# A nanobody against an ERCC4 domain protein: questions at the interface

## The starting design and how it sits

Q: What is the target, and what is the binder?

A: The target is the ERCC4 domain-containing protein from Staphylothermus marinus, and the binder is a nanobody of 122 residues. Nothing here was measured in a lab: the structures are modelled, and every verdict on binding comes from a structure prediction model's own score for the interface. Residues are numbered sequentially along each chain, so the nanobody numbers follow no antibody scheme.

Target sequence: MGFCDYIVSVDEYFVGVERKTPSDFANSVIDNRVFNQAYMLSIIFPRSYILIEGFMFEAQAFSNFPRRAYIGALVSLSLKTAPHGQRGSVSIISVETKSDVITFLELLNKQLEEKDFTNL

Starting nanobody: QVQLQESGGGLVQAGDSLRLSCTTSGSLSSLIFMGWFRQAPGEEREFGASIFSNGRTAYADSVKGRFTISRDNAKNTVYLQMNSLKAEDTAVYYCAAFTPGAKNKYSPQSYWGQGTQVTVSS

The predicted pose of the binder on its target:
């Protein structure tokens, strides 16, 4: 897979979605992969998501990644991925289960079809 | 199964131009996205430029203003016009294409060419 796990397409509007487990997120912070992925998503897609499937404690338990560092990475990503000139947005969202990932994709598709994404 | 074939690479001097071509075995209209990625020796593959089925283009900051991606649907070909080439543009350039997944429409199927070498000497 080139640069994201899912693409949601409605009326030729394309949204990229990169899925990560909390452990993979933590590992990708350590080696800077997540920042490079977010950058690439922001230049390719008008709107993208990094979708974390699981709980924060999993990064600490399975990757020995402290909670403060995990939260710091979320803050850093949100500041760096805010819309900037011609770049697309990259949102970071957490869901709990694989089933929630599918639900996210289905609801994203439905809301894009309904054009329910105009700026607030 | 989509097959991709790149052409147009070569050795040029800094400041020169090259045009890369990528021809697909299938119709461009069945693709979500086509694009060019590049990889220098010892480096990770990086995004260069892309064109979506709706005509939207995107460029990495390092090439914006110098490279132009375009397509010819009749020839099932995507082009990368590379102007004002620099030594740091030296890399193997890969064409990539993405279609909707057969089993899961959200999981795209990706296809990659074998690459074409671009070398820019100073």
């Amino acid at each position: 897979m080139g640069f994201c796990d899912y693409i949601v397409s409605v009326d030729e509007y394309f949204v990229g979605v990169e899925r990560k487990t909390p452990s993979d997120f933590a590992n990708s912070v350590i080696d800077n992969r997540v920042f490079n992925q977010a950058y690439m998503l922001s230049i390719i897609f008008p709107r993208s998501y990094i979708l974390i499937e699981g709980f924060m404690f999993e990064a600490q338990a399975f990757s020995n990644f402290p909670r403060r560092a995990y939260i710091g990475a979320l803050v850093s990503l949100s500041l760096k991925t805010a819309p900037h000139g011609q770049r697309g947005s990259v949102s970071i969202i957490s869901v709990e289960t694989k089933s929630d990932v599918i639900t996210f994709l289905e609801l994203l598709n439905k809301q894009l079809e309904e054009k329910d994404f105009t700026n607030l | 199964q989509v097959q991709l074939q790149e052409s147009g690479g070569g050795l040029v001097q800094a400041g020169d131009s090259l045009r890369l071509s990528c021809t697909t075995s299938g119709s461009l209209s069945s693709l979500i996205f086509m694009g060019w990625f590049r990889q220098a020796p010892g480096e990770e593959r990086e995004f260069g430029a892309s064109i979506f089925s709706n005509g939207r283009t995107a460029y990495a900051d390092s090439v914006k203003g110098r490279f132009t991606i375009s397509r010819d649907n009749a020839k099932n070909t995507v082009y990368l016009q590379m102007n004002s080439l620099k030594a740091e543009d030296t890399a193997v350039y890969y064409c990539a294409a993405f279609t909707p997944g057969a089993k899961n429409k959200y999981s795209p199927q990706s296809y990659w060419g074998q690459g074409t070498q671009v070398t820019v000497s100073s």

Q: How does the starting design sit?

A: In the model, the nanobody covers a largely greasy patch. Its CDR1 residues I32 and F33 rest against the target's F14 and F3. Framework F47 lies over the target's M40, I43 and I44, while CDR2's F52 reaches F14, I44 and F45. In CDR3, F98 meets the target's F3, Y106 settles among Y6, V8, L105 and N109, and P108 touches M1, Y6 and I7. The backbones of Y106 and the target's I7 share a hydrogen bond. At the edge, the nanobody's D61 forms a salt bridge with the target's R87 and hydrogen bonds with Y39.

## CDR2 and the far end of CDR3

Q: Assess whether the mutant with F to Y at position 52, S to R at position 107 and S to T at position 110 is likely to gain or lose affinity for the target.

A: It is likely to lose affinity, so the running best is unchanged. In CDR2, Y52 keeps the target's F14 and I44 and adds a side-chain hydrogen bond to the backbone of I44, but gives up F45. In CDR3, R107 lies on the target's Y6, and T110 on G2, where the serines made only slight contact. The three edits came together, so the predicted loss can't be pinned on any one.

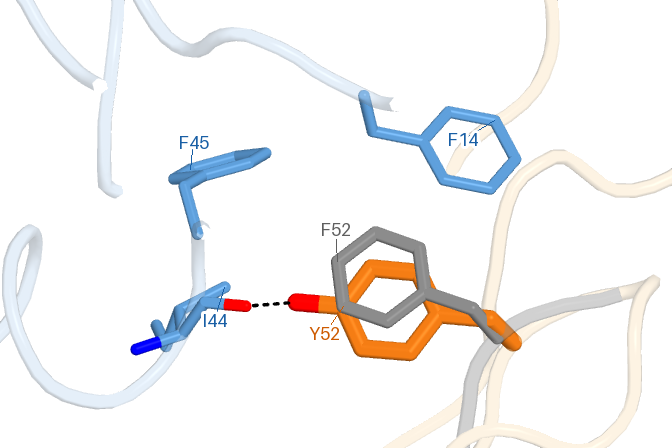
Close-up of F to Y at position 52 with the target's F14, I44 and F45; the old side chain is gray, the new one orange and the target's residues blue. The close-ups each come from a single predicted structure, whose polar contacts are dashed; some don't hold up in repeat predictions, and the text doesn't count them.

Q: Characterise the effect of Y to F at position 106, in CDR3, on binding to the target.

A: Neutral: predicted binding is unaltered, and the edit is not carried forward. F106 keeps the old contacts with the target's Y6, V8, L105 and N109, adds E106, and retains the backbone hydrogen bond with I7. The edit removes only a hydroxyl, so the aromatic ring probably does most of this side chain's work.

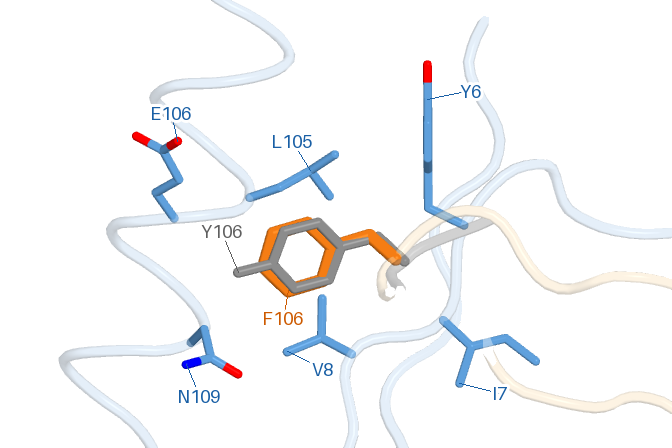
Close-up of Y to F at position 106 with the target's Y6, I7, V8, L105, E106 and N109.

Q: True or false: with S to T at position 107, in CDR3, the binder no longer binds the target as well as the running best.

A: False; it is predicted to bind just as well, though the running best stays in place. Both side chains only graze the target's D5 and Y6, and neighbouring P108 loses its touch on M1. Threonine is only slightly larger than serine, which may be why so little changes.

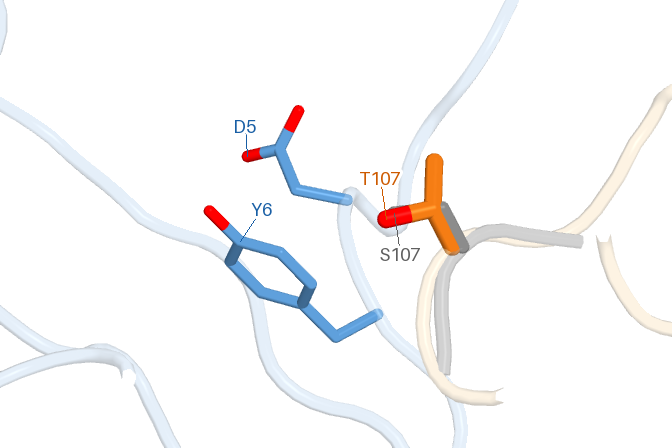
Close-up of S to T at position 107 with the target's D5 and Y6.

Q: How does the mutant with S to Y at position 53, Y to N at position 106 and S to G at position 110 stack up against the running best on binding?

A: Far behind it, by prediction, and all three edits are dropped. The model no longer settles on a trustworthy placement, so there are no new contacts to compare. Before, CDR2's S53 brushed the target's E12 and F14, Y106 filled its spot near Y6, V8, L105 and N109, and S110 brushed M1. Trading an aromatic ring for asparagine's small polar group is a plausible cause, but the trio doesn't isolate it.

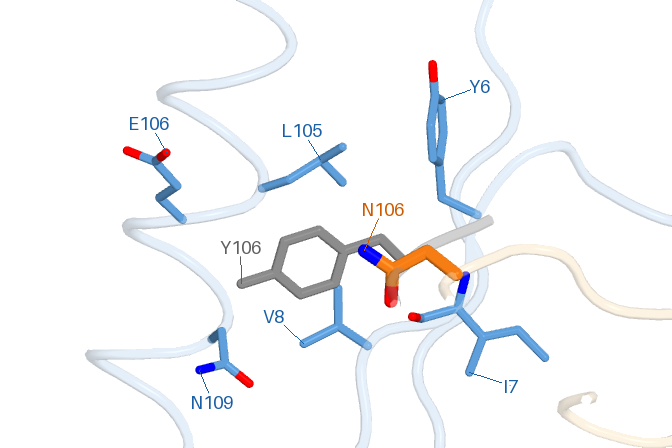
Close-up of Y to N at position 106 with the target's Y6, I7, V8, L105, E106 and N109.

## CDR1 and the inner side of CDR2

Q: Does combining L to I at position 28, L to P at position 31 and A to Y at position 58 weaken or strengthen binding to the target?

A: It is predicted to weaken it greatly, and the running best stands. No reliable pose emerges. L28 and L31, both in CDR1, had no steady contact with the target, while CDR2's A58 lay lightly by I43 and I44. Tyrosine's bulk at 58 or proline's stiffness at 31 could be to blame; the mutant can't say which.

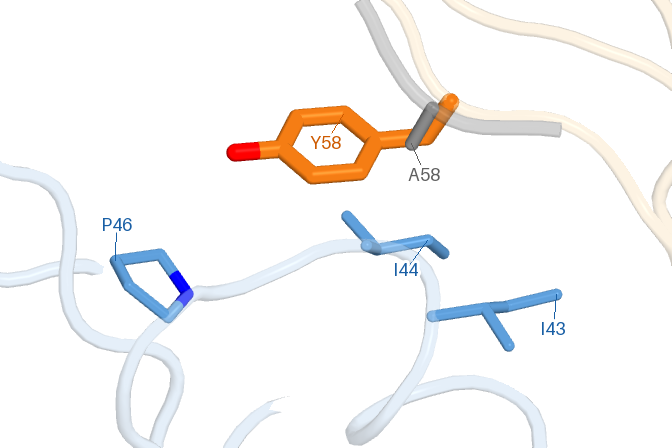
Close-up of A to Y at position 58 with the target's I43, I44 and P46.

Q: Assess whether the mutant with A to Y at position 58, F to L at position 98 and P to Y at position 108 is likely to gain or lose affinity for the target.

A: It is likely to lose a great deal of affinity, and nothing is kept. Again the model finds no dependable placement. The edits replace a small residue beside the target's I43 and I44, a ring against F3, and a proline touching M1, Y6 and I7. Each swap changes size or shape, but their shares in the predicted loss remain unknown.

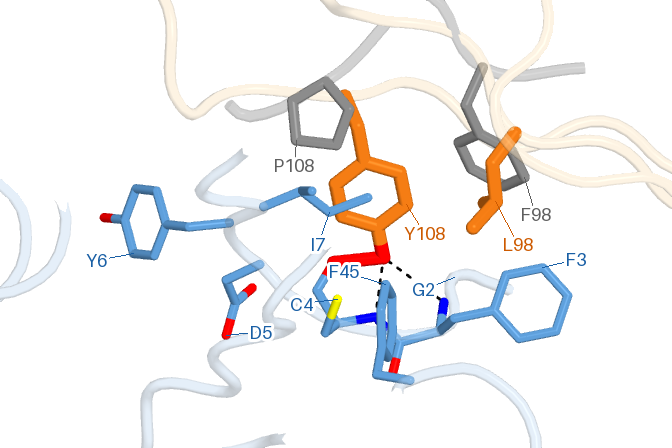
Close-up of P to Y at position 108 and F to L at position 98 with the target's G2, F3, C4, D5, Y6, I7 and F45.

## CDR3 along the target's first strand

Q: Characterise the effect of S to Y at position 107 on binding to the target.

A: Unfavourable: predicted binding suffers, and serine stays. Y107 makes fuller contact with the target's Y6 than the serine did, while P108 lets go of M1. The threonine mutant lost that same M1 contact and held level, so the likelier problem is tyrosine's size.

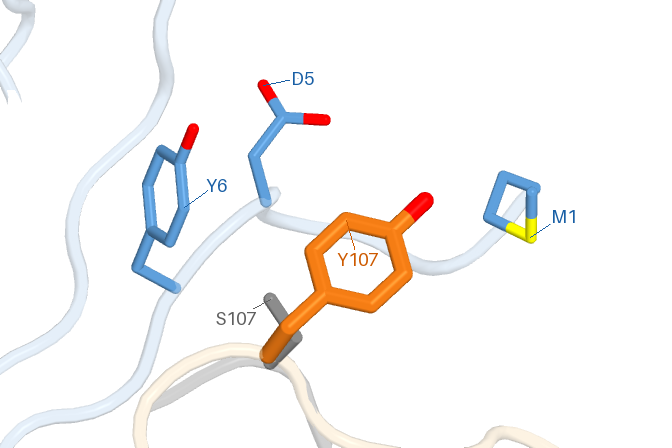
Close-up of S to Y at position 107 with the target's M1, D5 and Y6.

Q: True or false: with P to Y at position 108, the binder no longer binds the target as well as the running best.

A: False; it is expected to bind just as well, but no better, so proline remains. Y108 gives up the target's M1, keeps Y6 and I7, and adds C4 and D5, with a side-chain hydrogen bond to the backbone of C4. Framework W112 also gains a side-chain hydrogen bond to the backbone of M1. The contacts don't explain why these additions bring no predicted gain.

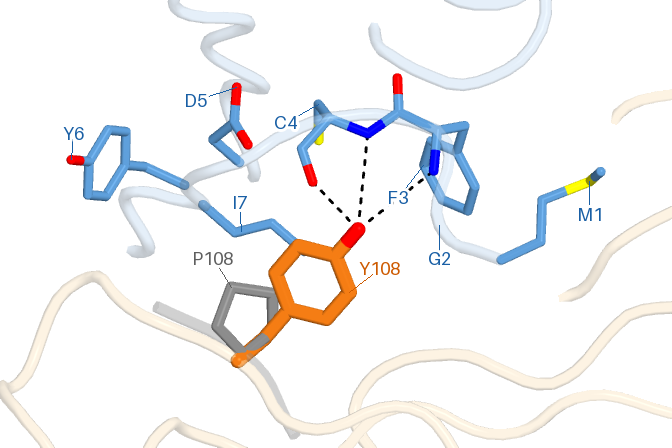
Close-up of P to Y at position 108 with the target's M1, G2, F3, C4, D5, Y6 and I7.

## CDR1 position 33 and its CDR2 neighbours

Q: How does the mutant with F to N at position 33 stack up against the running best on binding?

A: Far behind it, according to the prediction, so F33 stays. The phenylalanine rested against the target's F3; with asparagine, the model can't place the binder with confidence. As a single edit, this one carries the whole effect. A polar side chain probably fits poorly in so greasy a spot.

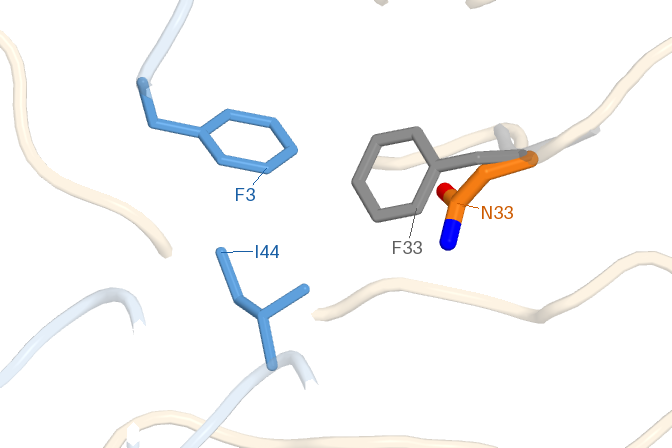
Close-up of F to N at position 33, the mutant laid onto the earlier design's pose, with the target's F3 and I44.

Q: Does R to Y at position 56, in CDR2, weaken or strengthen binding to the target?

A: It strengthens it, by prediction, and the mutant becomes the running best. Both the arginine and the tyrosine lie against the target's P46. Around them, N54 now touches F14, A58 touches I44 and F98 touches M1. An uncharged aromatic ring probably suits a proline surface better than a charged chain does.

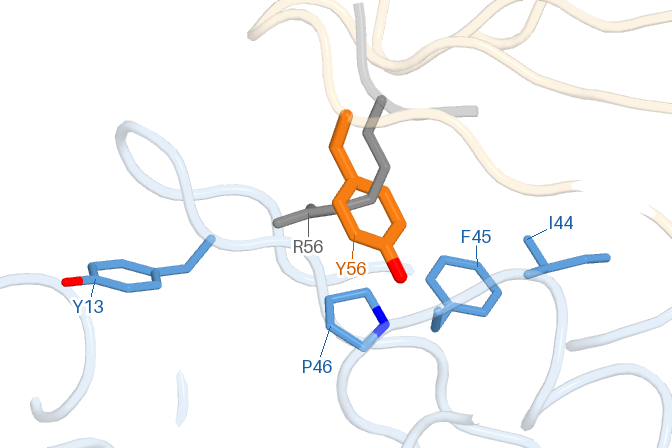
Close-up of R to Y at position 56 with the target's Y13, I44, F45 and P46.

Q: Assess whether the mutant with F to L at position 33 is likely to gain or lose affinity for the target.

A: Likely neither; affinity is predicted to hold, and the running best keeps its phenylalanine. L33 leaves the target's F3 and only skims I7 and I44, and P108 loses M1. Unlike asparagine, leucine is still nonpolar, which may be why the position tolerates it.

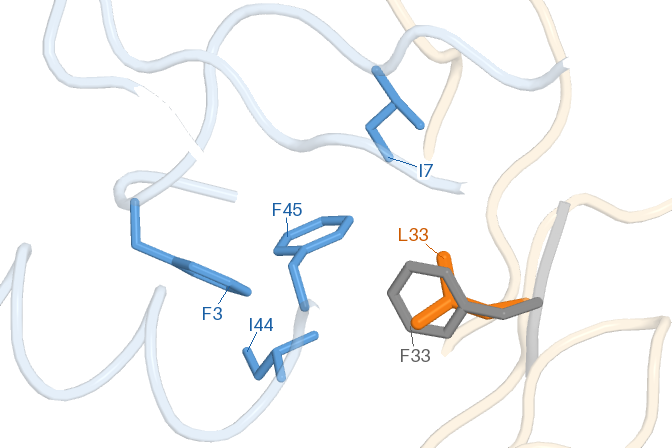
Close-up of F to L at position 33 with the target's F3, I7, I44 and F45.

Q: Characterise the effect of combining F to L at position 33, F to Y at position 98 and A to S at position 102 on binding to the target.

A: Favourable: predicted binding improves, and all three edits join the running best. L33 now does lie on the target's F3. In CDR3, Y98 keeps F3 and adds side-chain hydrogen bonds to the backbones of F3 and C4, while S102, like the alanine, has no steady contact. F37 and F47 gain contacts, though Y56 loses P46. Since leucine alone was level, tyrosine's added polar group may help, but no mutant here isolates it.

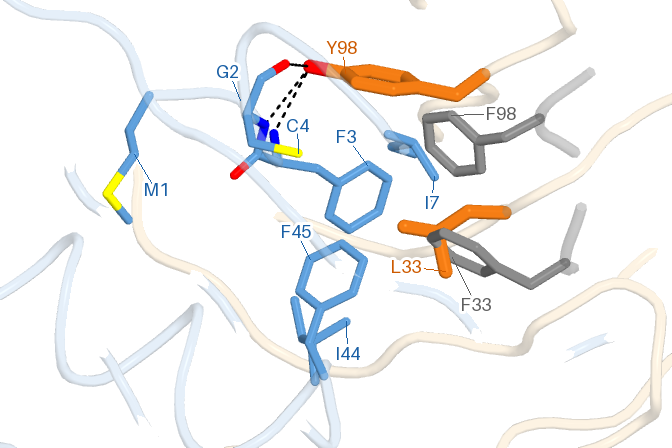
Close-up of F to Y at position 98 and F to L at position 33 with the target's M1, G2, F3, C4, I7, I44 and F45.

## CDR3 positions 98 and 108, and CDR2 position 58

Q: True or false: with Y to T at position 98, the binder no longer binds the target as well as the running best.

A: False; the model expects it to bind just as well, and Y98 is retained. T98 loses the hydrogen bonds to the target's F3 and C4 and merely skims M1 and I7. L33 also leaves F3, yet Y56 regains P46 and adds F45, and N54 regains F14. Those CDR2 gains may offset the losses.

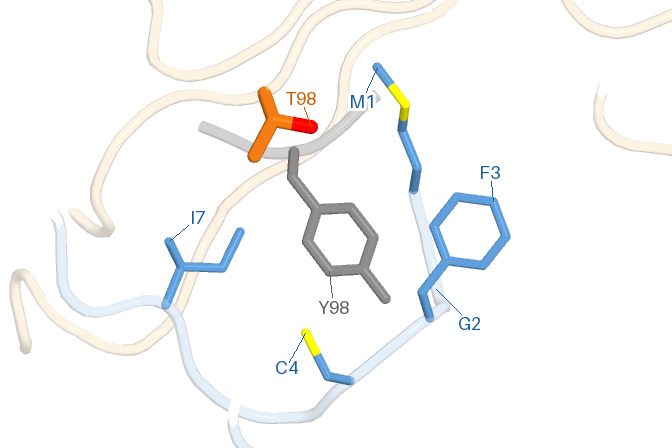
Close-up of Y to T at position 98 with the target's M1, G2, F3, C4 and I7.

Q: How does the mutant with P to M at position 108 stack up against the running best on binding?

A: Ahead of it, by prediction, and M108 is carried forward. It keeps the target's Y6 and I7, adds D5, and forms a backbone-to-backbone hydrogen bond with D5. Nearby, L33 reaches I7 and R45 makes a side-chain hydrogen bond to the backbone of M1. Methionine's flexible, nonpolar chain probably adapts well to this strand.

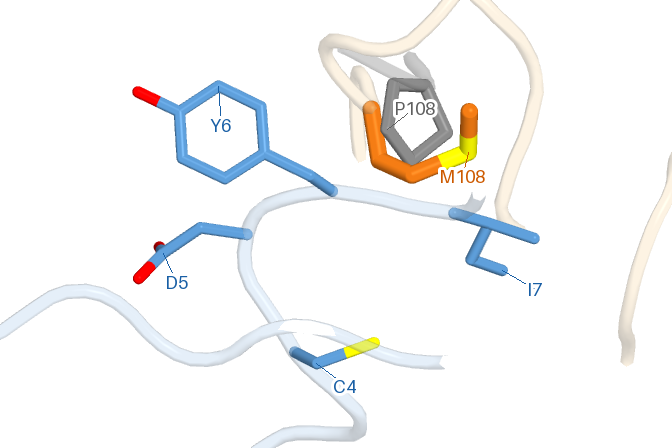
Close-up of P to M at position 108 with the target's C4, D5, Y6 and I7.

Q: Does Y to F at position 98 weaken or strengthen binding to the target?

A: It is predicted to weaken it, so the tyrosine stays. F98 holds on to the target's F3 and adds C4 and I7, but can't make the side-chain hydrogen bond to F3's backbone. I32 and L33 also leave I7, and R45 loses its bond to M1. The missing hydroxyl may matter, yet threonine lost the same bond and held level, so the contacts explain this only in part.

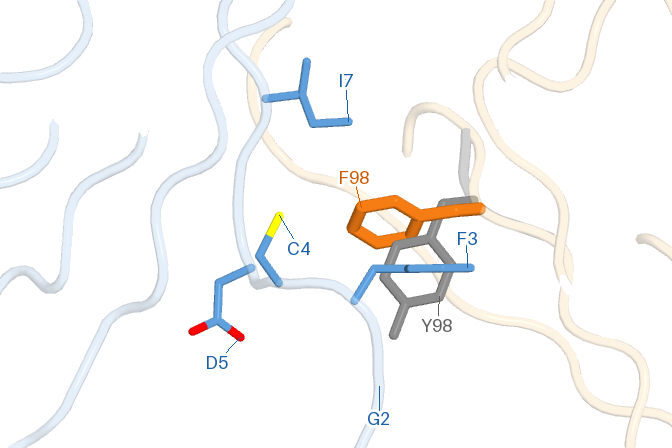
Close-up of Y to F at position 98 with the target's G2, F3, C4, D5 and I7.

Q: Assess whether the mutant with A to G at position 58 is likely to gain or lose affinity for the target.

A: It is likely to lose affinity, and A58 is kept. The alanine rested on the target's I44; glycine barely reaches I43. I32 and L33 drop I7, and F37 drops M1, although L33 picks up I44. Glycine has no side chain to offer this greasy surface, which probably accounts for part of the loss.

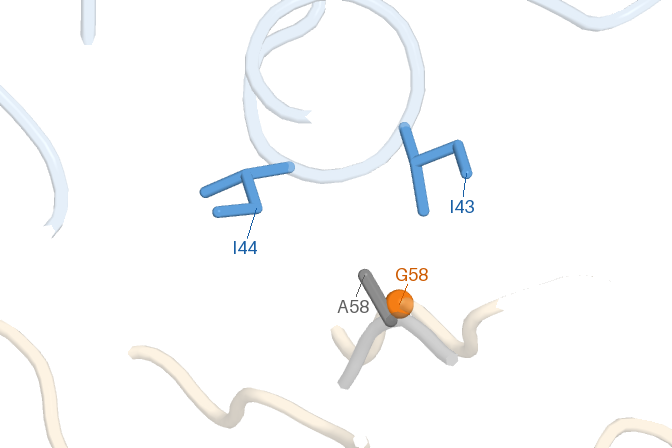
Close-up of A to G at position 58 with the target's I43 and I44.

Q: Characterise the effect of Y to L at position 98 on binding to the target.

A: Neutral: predicted binding is unaltered, and the running best keeps its tyrosine. L98 still lies on the target's F3 but loses G2 and the hydrogen bond to F3's backbone. The neighbouring losses at I32, L33 and R45 match those seen with phenylalanine, so the contacts don't show why leucine fares better.

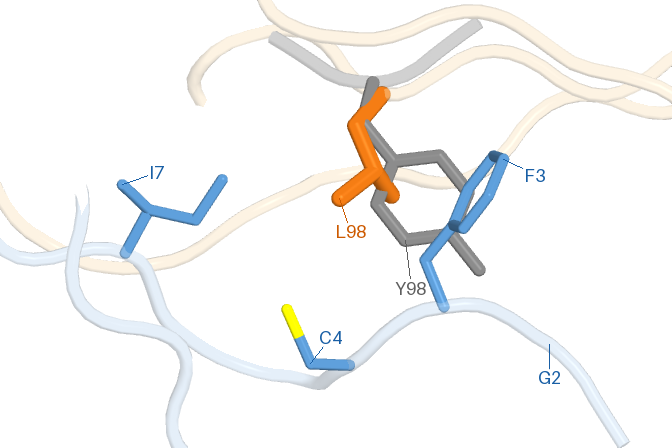
Close-up of Y to L at position 98 with the target's G2, F3, C4 and I7.

## What this target wants from a binder

Q: Which design finishes best?

A: It is the one carrying L33, Y56, Y98, S102 and M108, predicted to bind far better than the starting design.

Final nanobody: QVQLQESGGGLVQAGDSLRLSCTTSGSLSSLILMGWFRQAPGEEREFGASIFSNGYTAYADSVKGRFTISRDNAKNTVYLQMNSLKAEDTAVYYCAAYTPGSKNKYSMQSYWGQGTQVTVSS

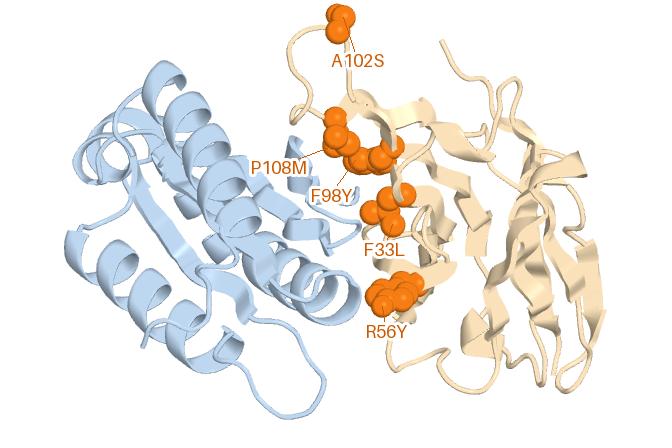
The whole final complex, with the target pale blue, the binder pale orange and the side chains that differ from the start shown as orange spheres.

Q: Which positions carry the interface, and what does each need?

A: The predictions favor a greasy face on the binder. Position 33 wants a nonpolar side chain: leucine matches phenylalanine, while asparagine is heavily penalised. Position 58 suits alanine; glycine does worse, and tyrosine appears only in combinations that fail, so its own effect is open. At 56, tyrosine is favored over arginine, although its contact with the target's P46 comes and goes.

Along the target's first strand, position 106 wants an aromatic ring, with or without the hydroxyl. Position 107 is best kept small: serine and threonine are level, tyrosine is worse, and arginine appears only in a losing trio. At 108, methionine is favored over proline, and tyrosine merely matched proline. Position 98 is harder to read: tyrosine outdoes phenylalanine, yet threonine and leucine keep pace with it, so its hydrogen bond can't be called essential.

F47, F52, N54 and D61 hold their main contacts in the final model. Only F52 was edited, within a losing trio, so the others are sensible to keep but untested. What the predictions advise against is a polar group at 33 and extra bulk at 107.